User: How does this nanobody sit on its target, the chicken 16 kDa beta-galactoside-binding lectin?

Starting nanobody: QWQLVESGGGLVQAGGSLRLSCTASGRVPGFIFAGWYRQTAGNEREWVAFIYASGRIFYADSVKGRFTISRDNAKNTVYLQMNSLKPEDTAVYYCARGVRDDSRGRIETYWGQGTPVTVSS

Target: MEQGLVVTQLDVQPGECVKVKGKILSDAKGFSVNVGKDSSTLMLHFNPRFDCHGDVNTVVCNSKEDGTWGEEDRKADFPFQQGDKVEICISFDAAEVKVKVPEVEFEFPNRLGMEKIQYLAVEGDFKVKAIKFS

The predicted pose of the binder on its target:
């Protein structure tokens, strides 16, 4: 996947929202929104896959700890269309990470017990328009 | 082996107070966090308040200033003092405990069975 936006030295607390606004490319194969400590340690890897890694129209979520991927979690809902503008809100609490998109909310366990988000990266076939913190 | 025992719920009039308790019975490994979540009919469970092993405490905006979470380590108990209760606080309240399970190498969240709280106007 091609490198996109990377933001470091964040201090996002539980209950605060990271909002990523942008456009999915018209020929997108997949993209990811990643939050955590750094590129080696991720609270959440949120990966909508249109057609990549042997998946078709599947959201895959995972964690990463010190460079090692955890167990993949495949979601039932796929509320994404190639070419669409989307707004993705990520928040978390001690037990769970939540990803809100129009009409759908995804849940993923806070496997690493992280108390803040310090890192955001958007990778793949997604053009970022804005990042907002609230 | 261990389990969470909740108590303290019930019916209260708006403006009143309740204190929820959640006791972990048995030896609890690798304490990471403890807290309270709530769920209304037809909605997903939402967090209310929690405390990390680090001592950091967080409250949902809707309860900030009205609810207080505290921990009694000697009794292995977490409390939620709920003051100035509103009808909107009506929900089933679940205590949660996050622990590190060395056999699985990750944080596991354990949930109580739920404690109904009804706030009448």
């Amino acid at each position: 996947m091609e490198q996109g936006l990377v933001v470091t030295q964040l201090d996002v607390q539980p209950g605060e929202c990271v909002k990523v606004k942008g456009k999915i490319l018209s020929d997108a194969k997949g993209f990811s929104v990643n939050v955590g400590k750094d590129s080696s340690t991720l609270m959440l890897h949120f990966n909508p896959r249109f057609d990549c890694h042997g998946d078709v129209n599947t959201v895959v979520c995972n964690s990463k700890e010190d460079g090692t991927w955890g167990e993949e979690d495949r979601k039932a809902d796929f509320p994404f269309q190639q070419g669409d503008k989307v707004e993705i809100c990520i928040s978390f609490d001690a037990a769970e990470v939540k990803v809100k998109v129009p009409e759908v909310e995804f849940e993923f366990p806070n496997r690493l017990g992280m108390e803040k988000i310090q890192y955001l990266a958007v990778e793949g076939d997604f053009k970022v328009k804005a990042i907002k913190f609230s | 082996q261990w389990q969470l025992v909740e108590s303290g719920g019930g019916l209260v009039q708006a403006g009143g107070s309740l204190r929820l308790s959640c006791t972990a019975s048995g030896r609890v490994p690798g304490f990471i966090f403890a807290g309270w979540y709530r769920q209304t009919a037809g909605n997903e469970r939402e967090w209310v308040a929690f405390i990390y092993a680090s001592g950091r405490i967080f409250y949902a905006d809707s309860v900030k200033g009205r609810f207080t979470i505290s921990r009694d380590n000697a009794k292995n108990t977490v409390y939620l003092q709920m003051n100035s209760l509103k009808p909107e606080d009506t929900a089933v309240y679940y205590c949660a405990r996050g622990v590190r399970d060395d056999s699985r190498g990750r944080i596991e969240t354990y949930w109580g069975q739920g404690t109904p709280v009804t706030v009448s106007s």

Reply: With each chain numbered sequentially, binder F33, Y37, W47 and F50 gather around target D93, A94 and A95. CDR2 reaches target Q13, P14 and E115, while CDR3 pairs backbone to backbone with target R111. All structures and outcomes here come from comparing computed models, not from measurement.

User: What does F50L do?

Reply: It is predicted to destabilize the complex, so the start remains the working design. Leucine at this CDR2 position still touches target P14, D93 and A94, but the flat ring probably fills that space better.

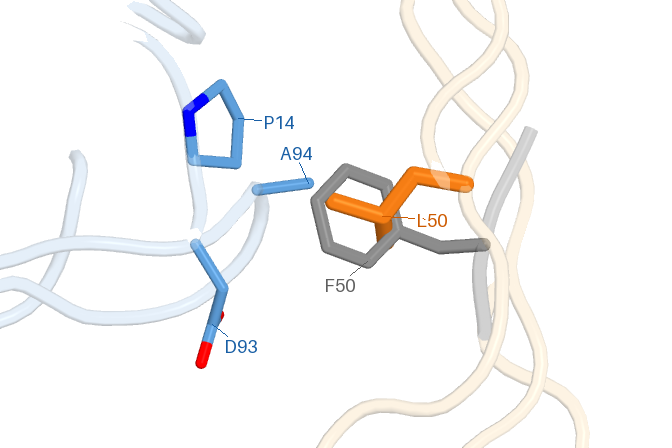
F50L beside target P14, D93 and A94, with the old side chain gray, the new orange and target residues blue. In every panel, a dashed line is a polar contact in that particular model; the text follows the consensus of the predictions, so the two can differ.

User: And Y52F+F58Y, both in CDR2?

Reply: Predicted stability hardly changes, and neither is kept. Binder F52 still rests on target A94 and E115 but lacks the hydroxyl that bonded to the M114 backbone. Binder Y58 gains a hydrogen bond to target Q13, perhaps offsetting that loss.

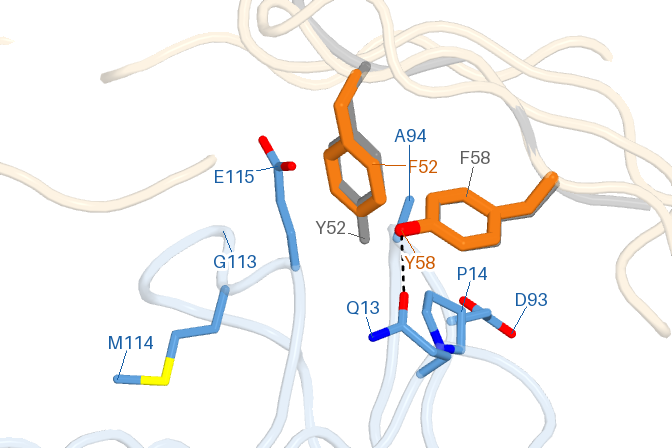
Y52F+F58Y near target Q13, P14, A94, M114 and E115.

User: What about F58Y+R106Y?

Reply: This pair is predicted to stabilize the complex and enters the working design. Binder Y58 keeps target P14 and adds packing and a hydrogen bond with Q13. In CDR3, R106 put a positive charge near target R111, whereas tyrosine lies against that arginine and hydrogen-bonds to the target's E71 backbone. Either substitution could contribute.

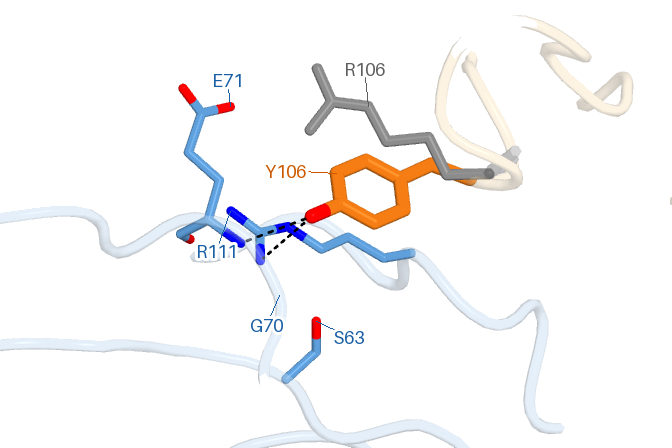
R106Y near target E71 and R111.

User: What happens with Y58G+Y106S?

Reply: A large destabilization is predicted, so both tyrosines stay. Binder G58 loses target Q13 and P14, while binder S106 only grazes target R111 and loses the E71 bond. These small residues apparently cannot span the gaps the rings filled.

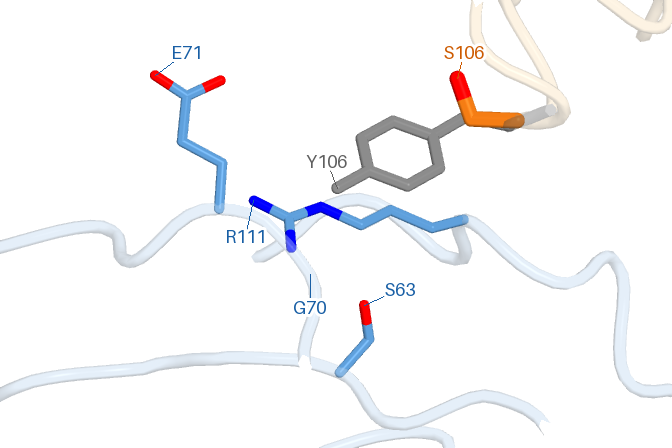
Y106S near target E71 and R111.

User: How does I107V fare?

Reply: It is predicted to stabilize the complex and is carried forward. This CDR3 residue keeps its backbone hydrogen bond and packing with target R111, while its other contact shifts from L112 to G113. Being one carbon smaller may let valine settle more comfortably against this target loop.

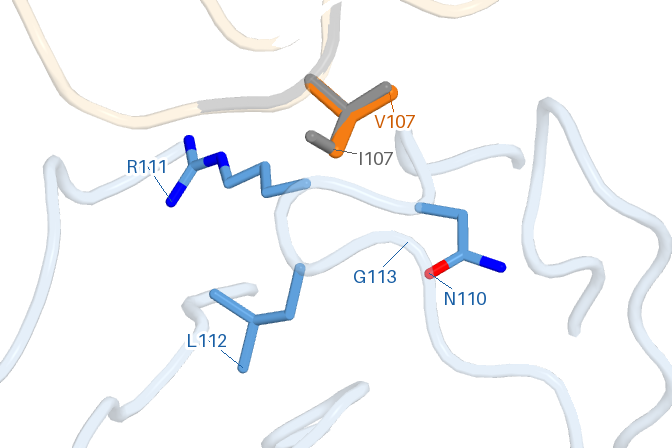
I107V beside target R111, L112 and G113.

User: What does A53G+D102G bring?

Reply: The step leaves predicted stability about level and is not adopted. Neither CDR2 position 53 nor CDR3 position 102 holds a lasting target contact, before or after. Nearby, binder S54 loses its hydrogen bond to target E115.

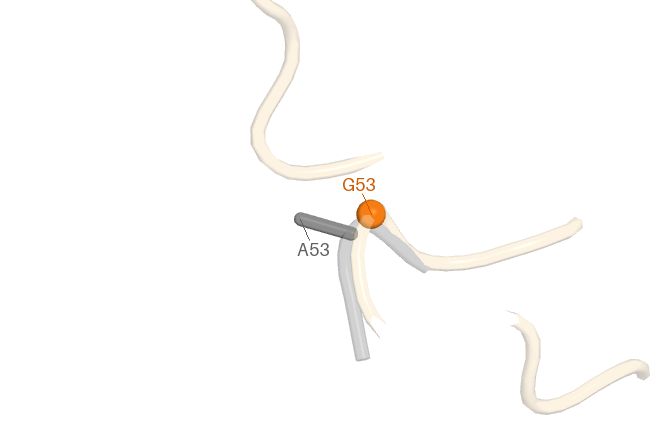
A53G, with no target residue close enough to draw.

User: And G30S in CDR1?

Reply: It is predicted to be neutral, and glycine stays. Neither residue engages the target consistently, so the added hydroxyl has no evident partner there.

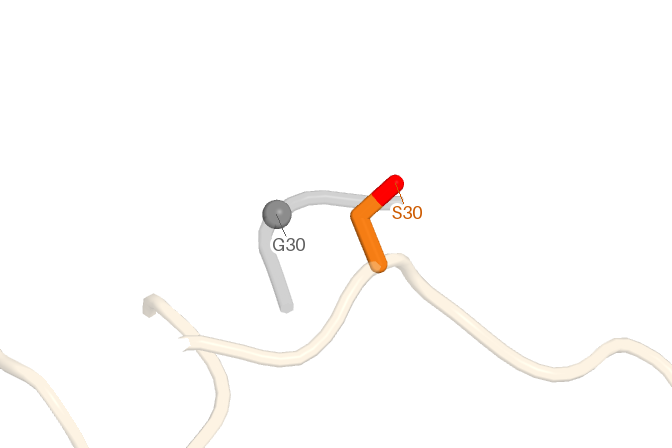
G30S, with no target residue nearby.

User: What about D102G alone?

Reply: The complex is predicted to be about as stable, so the working design stands. Binder position 102 remains out of contact. Binder R100 gains a salt bridge to target E65, and binder Y106 a hydrogen bond to target R111, without clear benefit.

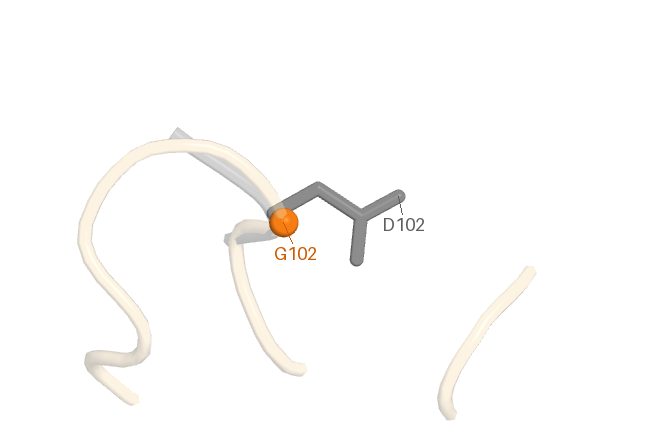
D102G, with no target residue in range.

User: And G30S+A53G together?

Reply: No real change is predicted, and the pair is set aside. Both binder positions stay off the interface, and binder R56 loses its hydrogen bond to target Q13 at no apparent cost.

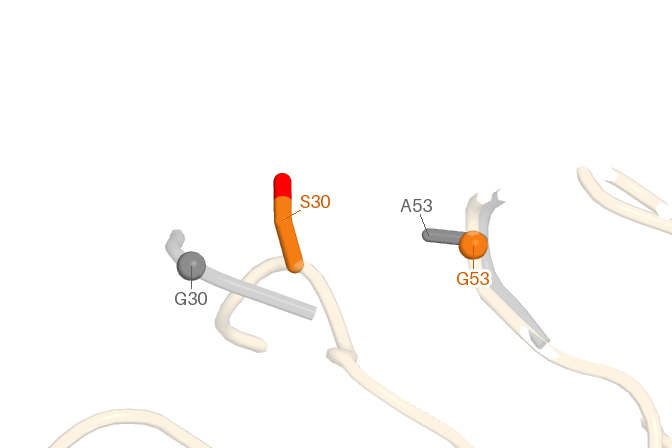
G30S+A53G, with the old binder laid onto the new pose and no target residue nearby.

User: How about A53G+D101S?

Reply: Predicted stability holds steady, and neither is retained. Neither site touches the target steadily, but CDR3 trades salt bridges: binder R104 loses target E71 as binder R100 gains target E65.

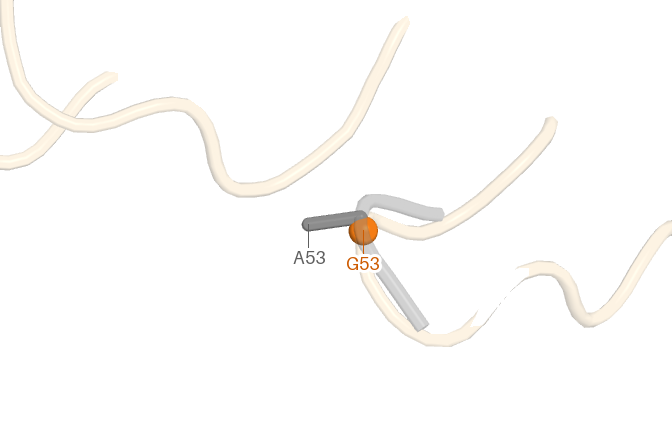
A53G, with no target residue near enough to show.

User: What does D101S do by itself?

Reply: It is predicted to destabilize the complex greatly and is rejected. Neither aspartate nor serine holds a target contact here. Binder R56 and Y58 both lose hydrogen bonds to target Q13, hinting at an indirect shift, but the contacts do not explain so large an effect.

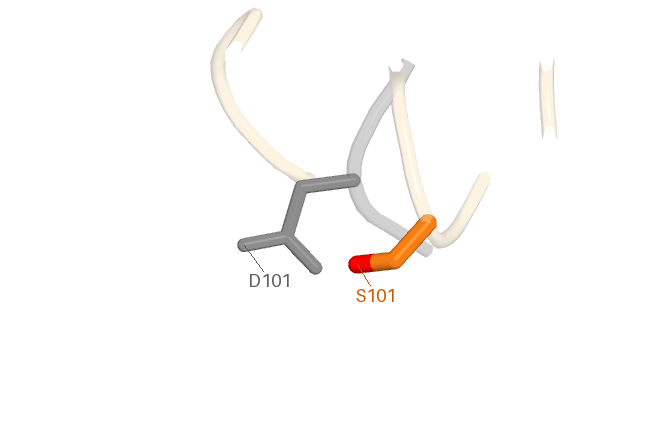
D101S, with no target residue nearby.

User: What about Y52L?

Reply: A slight destabilization is predicted, so tyrosine stays. Leucine keeps target E115 but loses A94. Both tyrosine and phenylalanine reach the two, suggesting that a ring bridges them better.

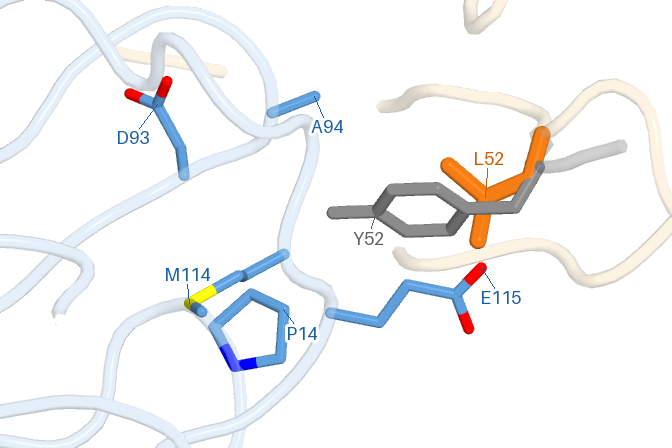
Y52L near target A94, M114 and E115.

User: And D101S+D102G?

Reply: Together they are predicted to stabilize the complex slightly, and both join the working design. Neither contacts the target steadily. Binder R100 gains target E65 and binder Y106 bonds to target R111, while binder R104 loses its salt bridge and R56 its bond to target Q13. Removing both negative charges may let CDR3 rearrange, although the same gained contacts bring no benefit with D102G alone.

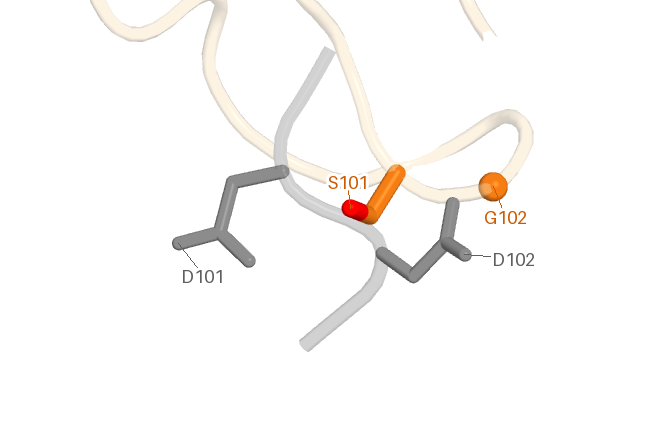
D101S+D102G, with no target residue in range.

User: How does S54V fare in CDR2?

Reply: It makes little predicted difference, and serine stays. Valine cannot make serine's hydrogen bond to target E115 and merely brushes it, so that bond seems dispensable.

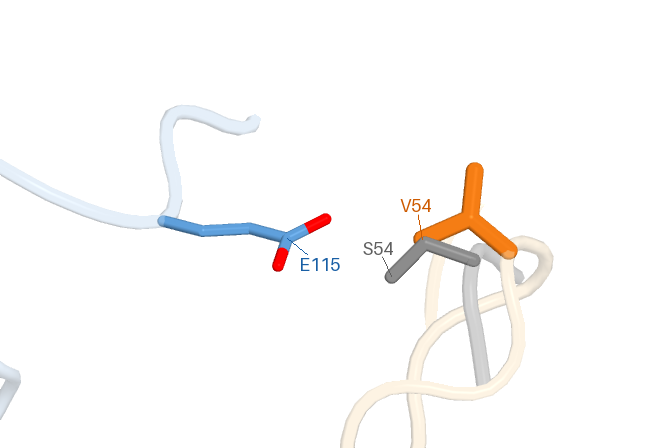
S54V beside target E115.

User: What happens with R56G+Y106R?

Reply: The predicted effect is neutral, and the pair is dropped. Binder G56 gives up the salt bridge to target E115, which gains a hydrogen bond from binder Y58. Binder R106 replaces tyrosine's hydrogen bonds with a salt bridge to target E71 and still lies against R111 despite their like charges. Gains and losses may cancel.

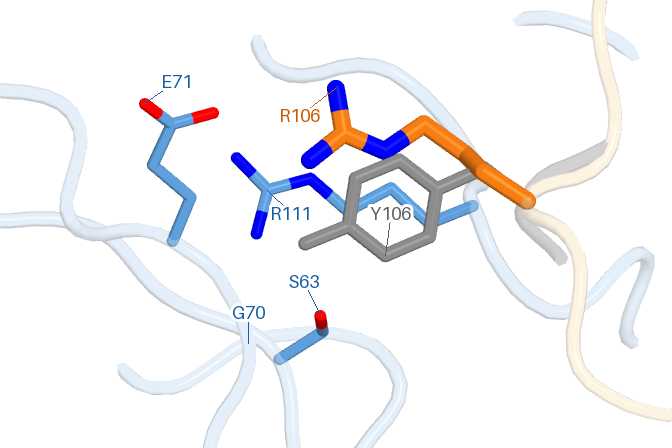
Y106R near target E71 and R111.

User: And V107I?

Reply: Restoring isoleucine is predicted to destabilize the complex, so valine remains. In the working design, valine touches target R111, L112 and G113. Isoleucine keeps the backbone bond but loses G113, again suggesting that the smaller side chain fits better.

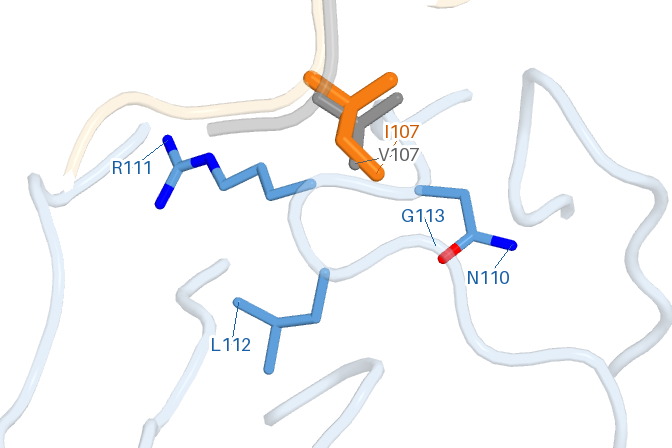
V107I beside target R111, L112 and G113.

User: What about R104F+V107Y?

Reply: This step is predicted to destabilize the complex severely and is discarded. Binder R104 only skimmed target E65 and D66, while phenylalanine rests on E71. Binder Y107 keeps the backbone bond to target R111 but loses G113. Excess bulk at 107 or a lost positive charge near acidic target residues could be responsible.

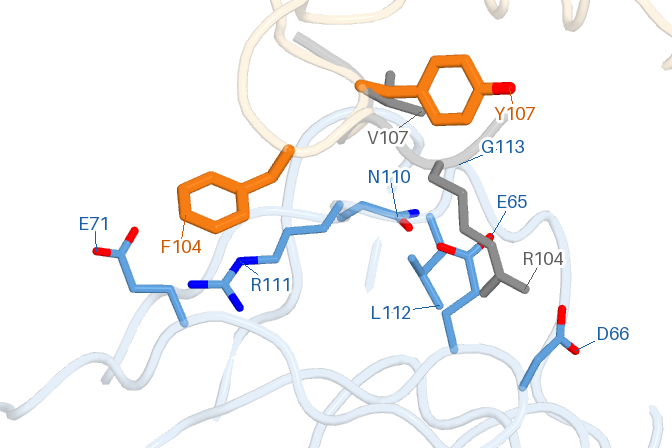
R104F+V107Y near target E65, D66, E71, R111 and G113.

User: Which design comes out best overall?

Reply: The one carrying F58Y+D101S+D102G+R106Y+I107V. Its interface is modelled with confidence, and its complex is predicted to be far more stable than the starting one.

Final nanobody: QWQLVESGGGLVQAGGSLRLSCTASGRVPGFIFAGWYRQTAGNEREWVAFIYASGRIYYADSVKGRFTISRDNAKNTVYLQMNSLKPEDTAVYYCARGVRSGSRGYVETYWGQGTPVTVSS

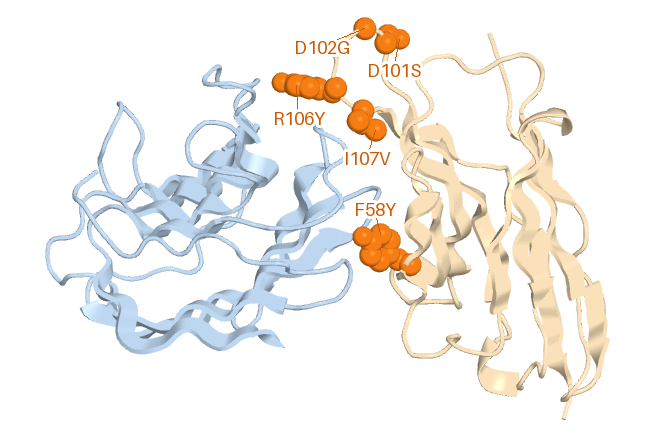
The whole final complex, with the target pale blue, the binder pale orange and side chains that differ from the start as orange spheres.

User: What does this target want from a binder?

Reply: The predictions favor an aromatic surface over target P14 and D93 to A95. Rings do better than leucine at binder 50 and, slightly, at 52. Binder F33, Y37, W47 and W111 also cover this patch, though they are never varied.

At binder 107, they favor compact valine, with its backbone bonded to target R111 and a close fit against G113. Tyrosines at binder 58 and 106 are favored as a pair, offering both packing and hydrogen bonding, although arginine at 106 is tolerated alongside R56G. The polar contacts from binder 54 and 56 to target E115 appear less important.

The changes to avoid are enlarging binder 107, shrinking 58 and 106 together, and making D101S alone, since its small predicted benefit appears only with D102G.